Interviewer: The target is a bacterial mRNA interferase, and the site mixes exposed tryptophans and isoleucines with charged side chains and backbone groups. How does a nanobody cover the greasy parts while satisfying the polar ones?

The target sequence is: MTKHSIIIPKRGEIWWINFDPSIGGEIKKTRPAVIVSNNVANKALNRIQVIPLTSVVKNVYPAECLIIIQNKHSKAMADQLTTISKLRLSTRIGTVTAHEMDEIGRIIRLQLGM

The starting nanobody, numbered sequentially, is: QVQLQESGGGLVQAGGSLRLSCAASGSGFRILGTGWYRQAPGKQRELLASIADDGNIYYADSVKDRFTISRDNAKNTVYLQINSLKPEDTAVYYCNSPVELASGDALLYWGQGTQVTVSS

Modelled complex:
Amino acid sequence: MTKHSIIIPKRGEIWWINFDPSIGGEIKKTRPAVIVSNNVANKALNRIQVIPLTSVVKNVYPAECLIIIQNKHSKAMADQLTTISKLRLSTRIGTVTAHEMDEIGRIIRLQLGM
Amino acid sequence: QVQLQESGGGLVQAGGSLRLSCAASGSGFRILGTGWYRQAPGKQRELLASIADDGNIYYADSVKDRFTISRDNAKNTVYLQINSLKPEDTAVYYCNSPVELASGDALLYWGQGTQVTVSS
Repeated sequence: MTKHSIIIPKRGEIWWINFDPSIGGEIKKTRPAVIVSNNVANKALNRIQVIPLTSVVKNVYPAECLIIIQNKHSKAMADQLTTISKLRLSTRIGTVTAHEMDEIGRIIRLQLGM
Repeated sequence: QVQLQESGGGLVQAGGSLRLSCAASGSGFRILGTGWYRQAPGKQRELLASIADDGNIYYADSVKDRFTISRDNAKNTVYLQINSLKPEDTAVYYCNSPVELASGDALLYWGQGTQVTVSS
């Protein structure tokens, strides 16, 4: 039985994700991001929705919130909500807490006017 | 500048084993994790396993009971032990690492790949 890529990332997981162009050997910027799409979609589709994280945490705007990854503060930025191919996933870092996922949900709703 | 080099590939009979190595070289950087991937002709690249700098490990379901990822920090090397090999495991195997540079940016580096060929 031949299997294609079977990555099934879960909502709340944090991954290193390459946001650079899809081909070529050029080294480009990579960022951690939180998987925010629902797990039925994460299983069924070749693409997911993510919120990128930044270590620049000085200013936290209304559609942003703080989370902790590897014992350091990071800022989740709902204005950078995006769809990516699962092929852009690199290394799994961990999982946000339930409280952190609730906060991420809040900033997504705010950013999207809901 | 960071360079990643895979080694350990080759031709092997079905049921055999290989240990692949991903060695990192260079200076002025910190490795944030390492992933192992493969790409067979005409297929999309797939993630097999990863290990984060804090030791967090992920395996794809298709390989989790046959493949083992490990790390030797003293050698800056990550290994992928690949057991019970089947002809459908034939592919070029790549490693990659997100790497923190002195600038504070993280960039993704890829190795050149090592060929694994499993004969029936």

Designer: It starts with CDR1 and CDR3 on the target's W16, and CDR2 along Q70 and T91 to I93. Nothing here has been made or assayed, so all structures and binding effects are predictions.

Interviewer: What does D54N/A102G/A106P do?

Designer: Predicted affinity falls, and the mutant's placement is uncertain. In the starting binder, A106 rests on target W16 and pairs its backbone with T30, D54 grazes Q70 and I93, and A102 has no stable partner. No single mutation can be blamed.

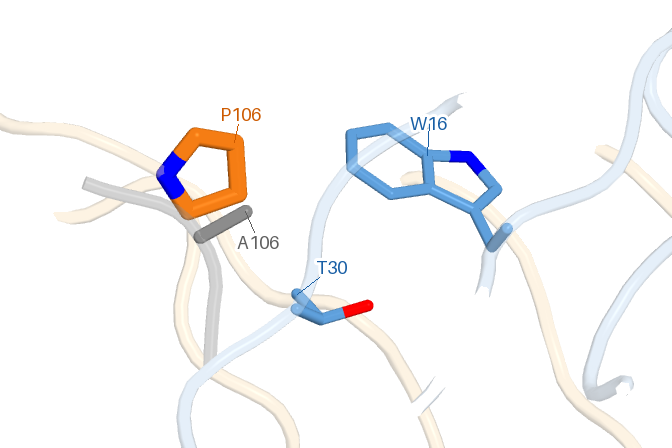
A106P beside target W16 and T30, with the old side chain gray, the new one orange and target residues blue. Each close-up shows one of several predicted models, with close polar atoms joined by dashes; a bond that most other predictions lack is treated as absent in the text.

Interviewer: And L32T/A52V/N56I, across CDR1 and CDR2?

Designer: It ranks worse, with no dependable pose. Threonine offers less hydrocarbon than L32 lays on target W16, isoleucine cannot reproduce N56's hydrogen bond to R92, and valine adds bulk near T91. Any of these could contribute.

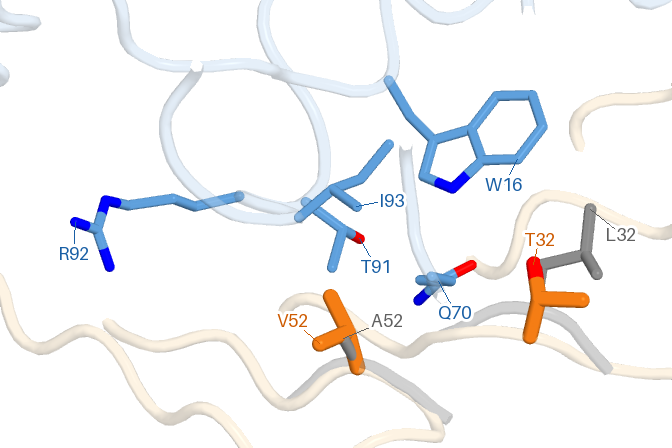
L32T/A52V overlaid on the lead's pose, with target W16, Q70 and T91 to I93.

Interviewer: How about two serines in CDR2, D53S/Y58S?

Designer: Predicted binding is reduced, and the docking is unresolved. The binder's D53 hydrogen-bonds to target Q70, while Y58 lies against W15 and R92. Serine may be too short for either job.

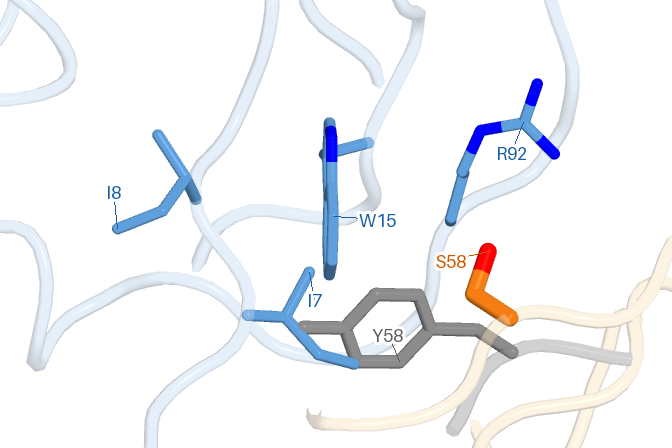
Y58S with target I7, W15 and R92.

Interviewer: What about S50N/Y58S/L107F?

Designer: Predicted affinity is lower, again without a clear pose. The binder loses the Y58 ring and enlarges both S50, on target T91, and L107, on I27 and K29. Two losses sharing Y58S suggest that the ring matters, though neither isolates it.

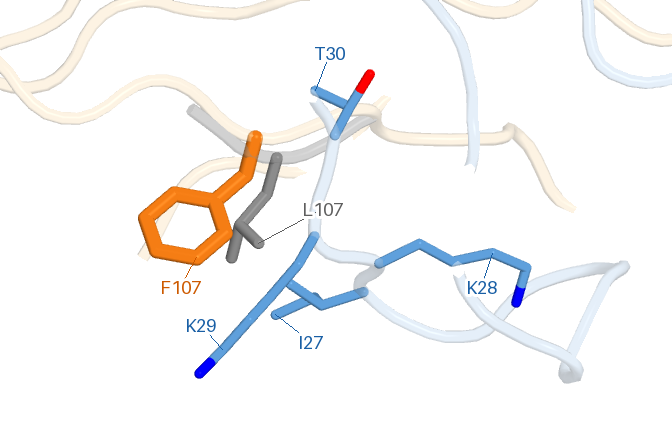
L107F with target I27 to T30.

Interviewer: And Y109F alone, in CDR3?

Designer: It is predicted to be deleterious. The binder's Y109 has no lasting target contact and the mutant cannot be placed reliably, so the contacts don't explain why the hydroxyl matters.

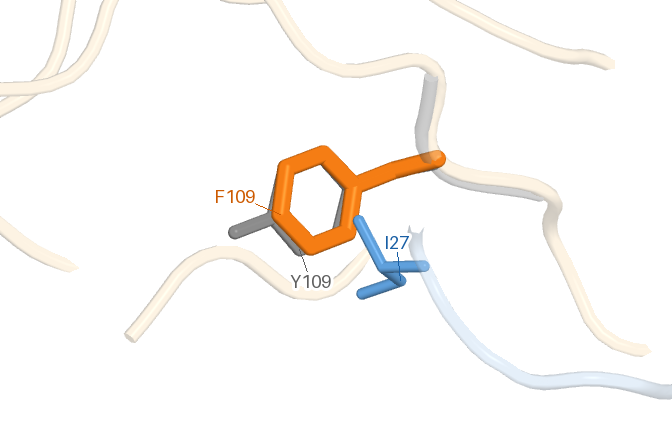
Y109F overlaid on the lead's pose, near target I27.

Interviewer: What happens with A52H/A106Y?

Designer: The mutant ranks worse, and its pose is doubtful. Rings replace two binder methyl groups, one skimming target Q70, T91 and R92, the other on W16. Crowding at either site is possible.

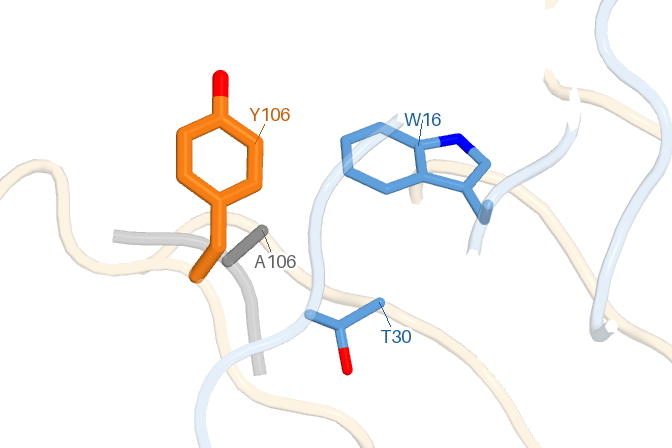
A106Y overlaid on the lead's pose, with target W16 and T30.

Interviewer: And D54N by itself?

Designer: Predicted affinity rises, making this the current lead. Where aspartate only grazed the target, asparagine sits against Q70 and hydrogen-bonds to the I93 backbone. Its amide can donate a hydrogen bond, which a carboxylate cannot, and that probably explains the gain. The binder's A106 also trades side-chain contact with W16 for T30.

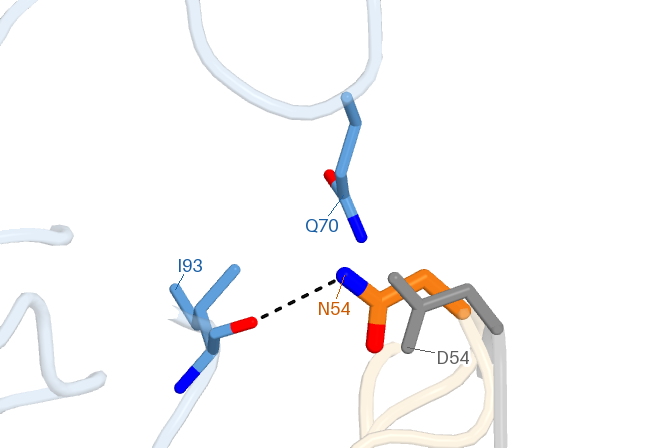
D54N with target Q70 and I93.

Interviewer: How does P98L/L107I fare in CDR3?

Designer: Predicted affinity falls sharply, leaving no trustworthy pose. In the current lead, P98 leans on target W16, while L107 only brushes D20, K29 and T30. Leucine may reach too far at 98, but the two effects aren't separated.

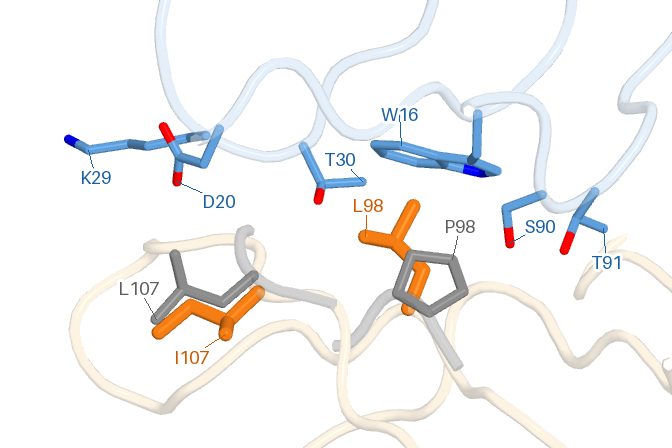
P98L/L107I overlaid on the lead's pose, with target W16, D20, K29 and T30.

Interviewer: And L108Y?

Designer: It ranks far worse, with uncertain docking. The binder's L108 nestles against target N18 and makes a backbone hydrogen bond to T30. A long, rigid ring may not fit there and could displace that backbone too.

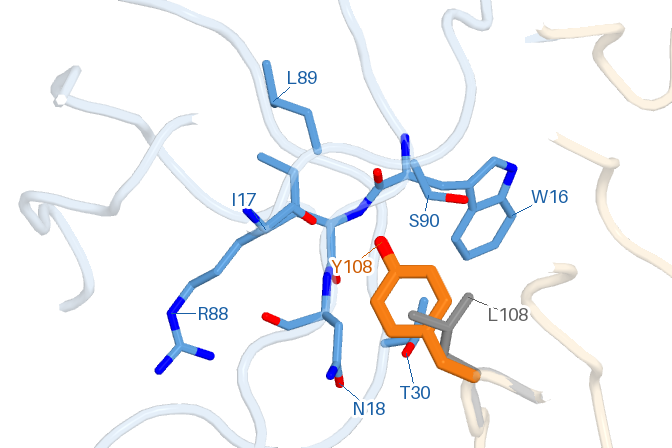
L108Y overlaid on the lead's pose, with target W16, N18 and T30.

Interviewer: What does P98V/A106I do?

Designer: Predicted binding is greatly improved, and this becomes the current lead. V98 keeps proline's contact with target W16 and adds T30. I106 reaches W16, giving up alanine's contact and backbone pairing with T30, and the binder's L107 settles on I27. Its framework Y37 loses hydrogen bonds to the L89 and S90 backbone. Better hydrophobic coverage of W16 plausibly outweighs those losses, with the credit going to the pair.

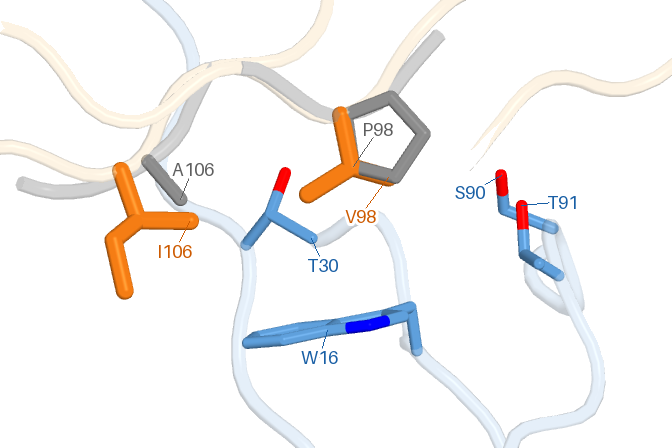
P98V/A106I with target W16, T30, S90 and T91.

Interviewer: What about G33H in CDR1?

Designer: Predicted affinity is much lower, and no clear pose emerges. The binder's G33 lies just at the edge of target T91, perhaps leaving no room for a ring.

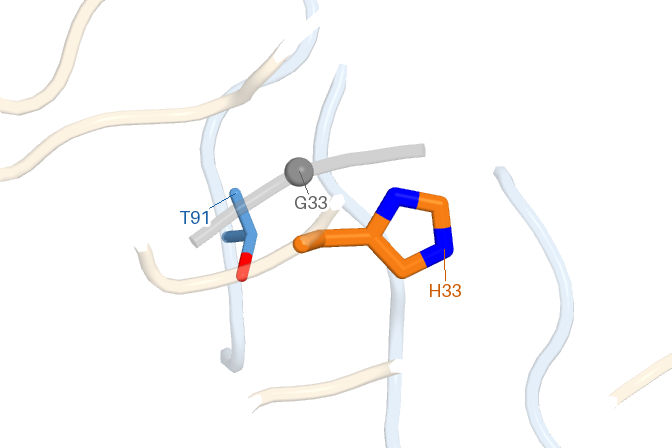
G33H beside target T91.

Interviewer: And A102G alone?

Designer: It is predicted to be about neutral, so the current lead stays. Neither residue makes steady contact with the target from this CDR3 position.

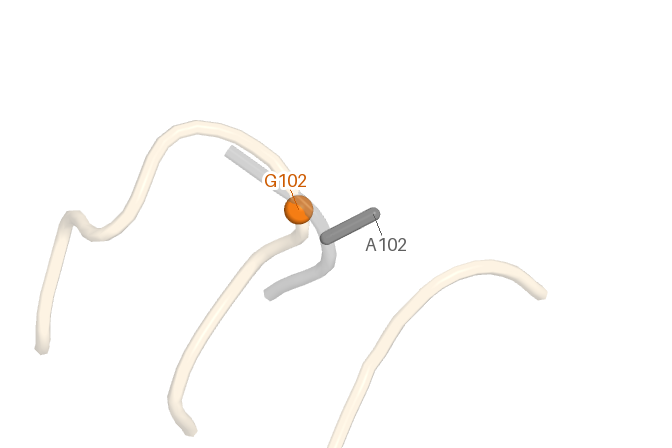
A102G, with no target residue near enough to draw.

Interviewer: How does I51S/N54L/N56Q do in CDR2?

Designer: Predicted binding is greatly reduced, with the pose unresolved. Leucine cannot make N54's side-chain hydrogen bond to target I93, and glutamine lengthens the amide that N56 presents to R92. I51 hardly meets T91 but may support the loop. Their separate costs are unknown.

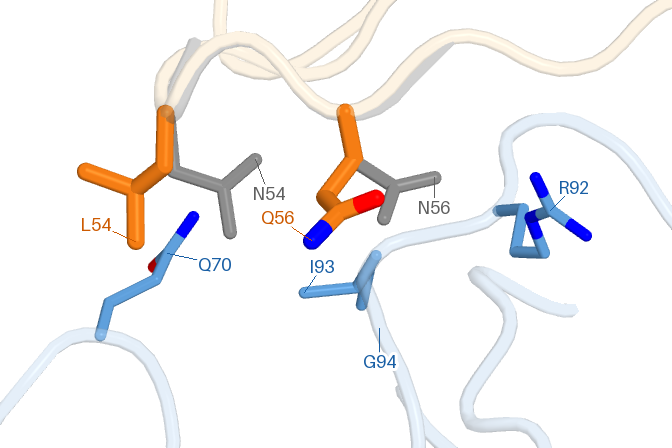
N54L/N56Q overlaid on the lead's pose, with target Q70 and R92 to G94.

Interviewer: And Y58F/I106Y/L107I?

Designer: Predicted affinity is higher, and all three carry into the current lead. F58 still covers target I7, W15 and R92, so the hydroxyl looks dispensable. Y106 stays on W16 and I107 on I27, while the binder's R30 comes near the like-charged K72. These largely preserved contacts don't explain the gain. Y106 and I107 each appeared in a losing mutant, so their companions or background apparently matter.

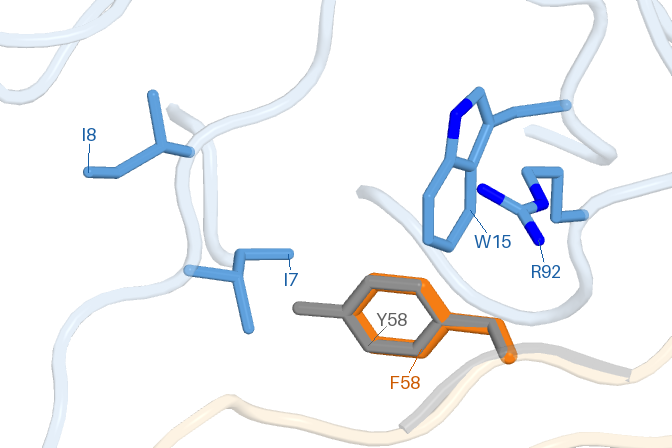
Y58F with target I7, W15 and R92.

Interviewer: What comes of T34Y/S50D/Y109E?

Designer: It ranks much worse and cannot be placed with confidence. The binder's S50 sits on target T91 and hydrogen-bonds to the R92 backbone, where a carboxylate may be awkward. A bulky ring also replaces T34, close to T91, and another charge replaces Y109, which skims G25. The cause could be any of them.

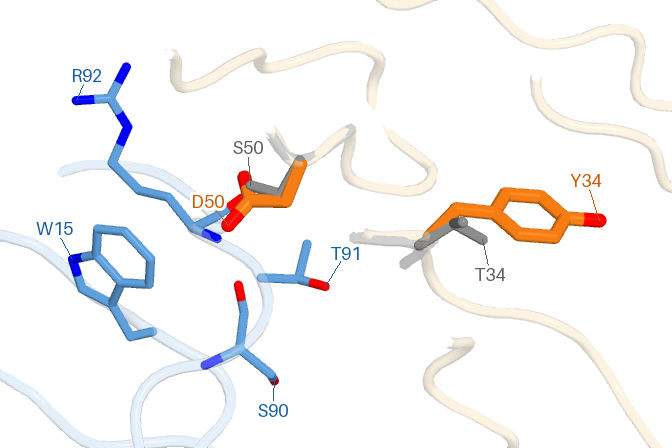
S50D/T34Y overlaid on the lead's pose, with target W15 and S90 to R92.

Interviewer: And D53N/Y106P?

Designer: Predicted binding is essentially unchanged, and the current lead stays. N53 keeps the hydrogen bond to target Q70, and P106 still lies on W16. That suggests neither a charge at 53 nor an aromatic ring at 106 is essential.

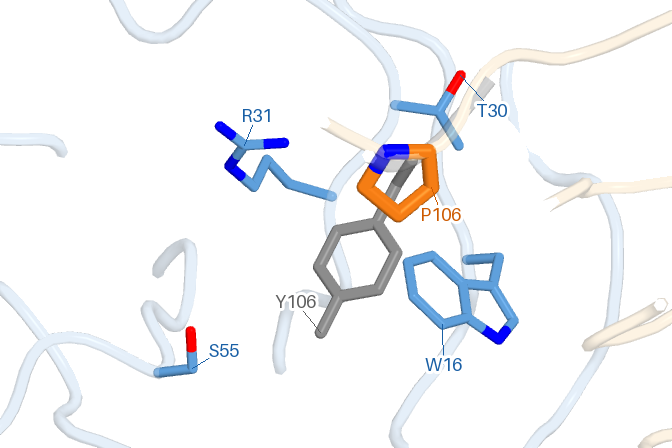
Y106P with target W16, T30, R31 and S55.

Interviewer: What about R30W/N56Y?

Designer: Predicted affinity falls steeply. W30 removes the binder's positive charge near target K72 but finds no stable contact. Y56 lies on I93 and G94 but loses asparagine's hydrogen bond to R92. That bond is the likelier cost, although neither mutation is isolated.

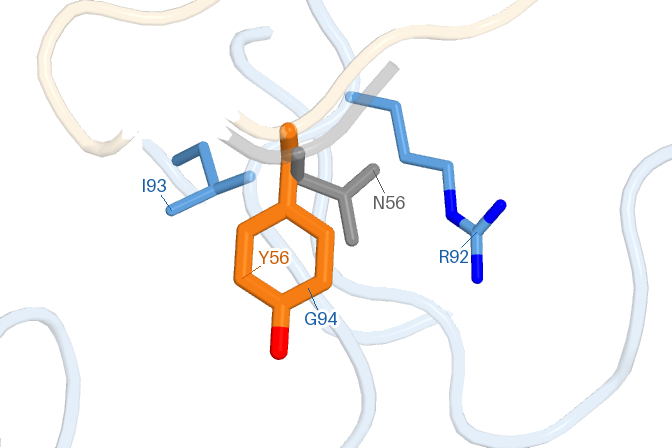
N56Y with target R92, I93 and G94.

Interviewer: And G33A?

Designer: It is predicted to be strongly deleterious, with no reliable pose. Even a methyl group is costly beside target T91. Taken with G33H, this suggests either very little space or a backbone shape that needs glycine.

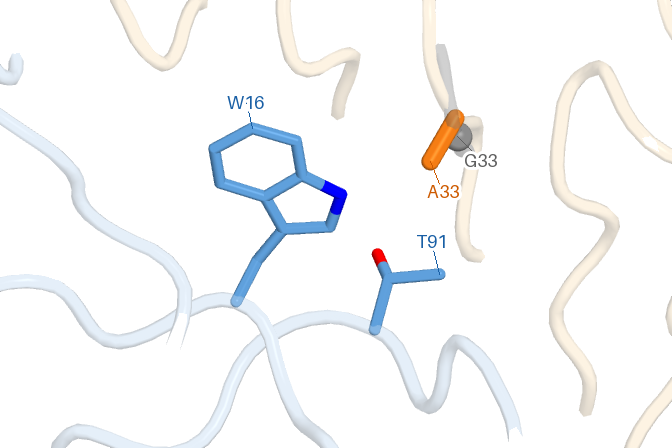
G33A with target W16 and T91.

Interviewer: Which design comes out best?

Designer: The one carrying D54N/Y58F/P98V/A106Y/L107I relative to the start. It ranks far better than the starting nanobody, and its interface is predicted with confidence.

Its sequence is: QVQLQESGGGLVQAGGSLRLSCAASGSGFRILGTGWYRQAPGKQRELLASIADNGNIFYADSVKDRFTISRDNAKNTVYLQINSLKPEDTAVYYCNSVVELASGDYILYWGQGTQVTVSS

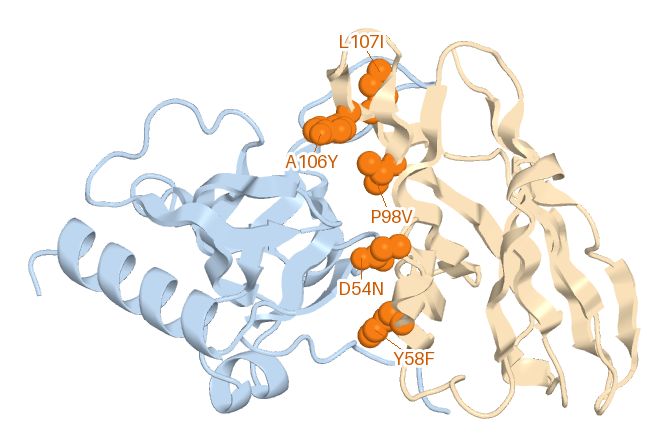
The final complex, with the target pale blue, the binder pale orange and the side chains that differ from the start as orange spheres.

Interviewer: So what does this target want from a binder?

Designer: The predictions favor hydrophobic cover for its tryptophans and well-placed polar groups beside them. Target W16 takes the binder's L32, V98 and residue 106, where isoleucine, tyrosine and proline all fit in the later designs. An aromatic ring at binder position 58 covers I7, W15 and R92, while aliphatic residues at 107 and 108 meet I27 and N18.

In CDR2, the models favor short hydrogen-bonding side chains: S50 for the target's R92 backbone, aspartate or asparagine at 53 for Q70, N54 for the I93 backbone and N56 for R92. Of these, only N54 is supported by a single mutation.

The predictions argue against adding a side chain at binder G33, putting tyrosine at 108 or removing the Y109 hydroxyl. More tentatively, they disfavor serine at 58 and replacing either asparagine at 54 or 56 with a larger or greasier residue.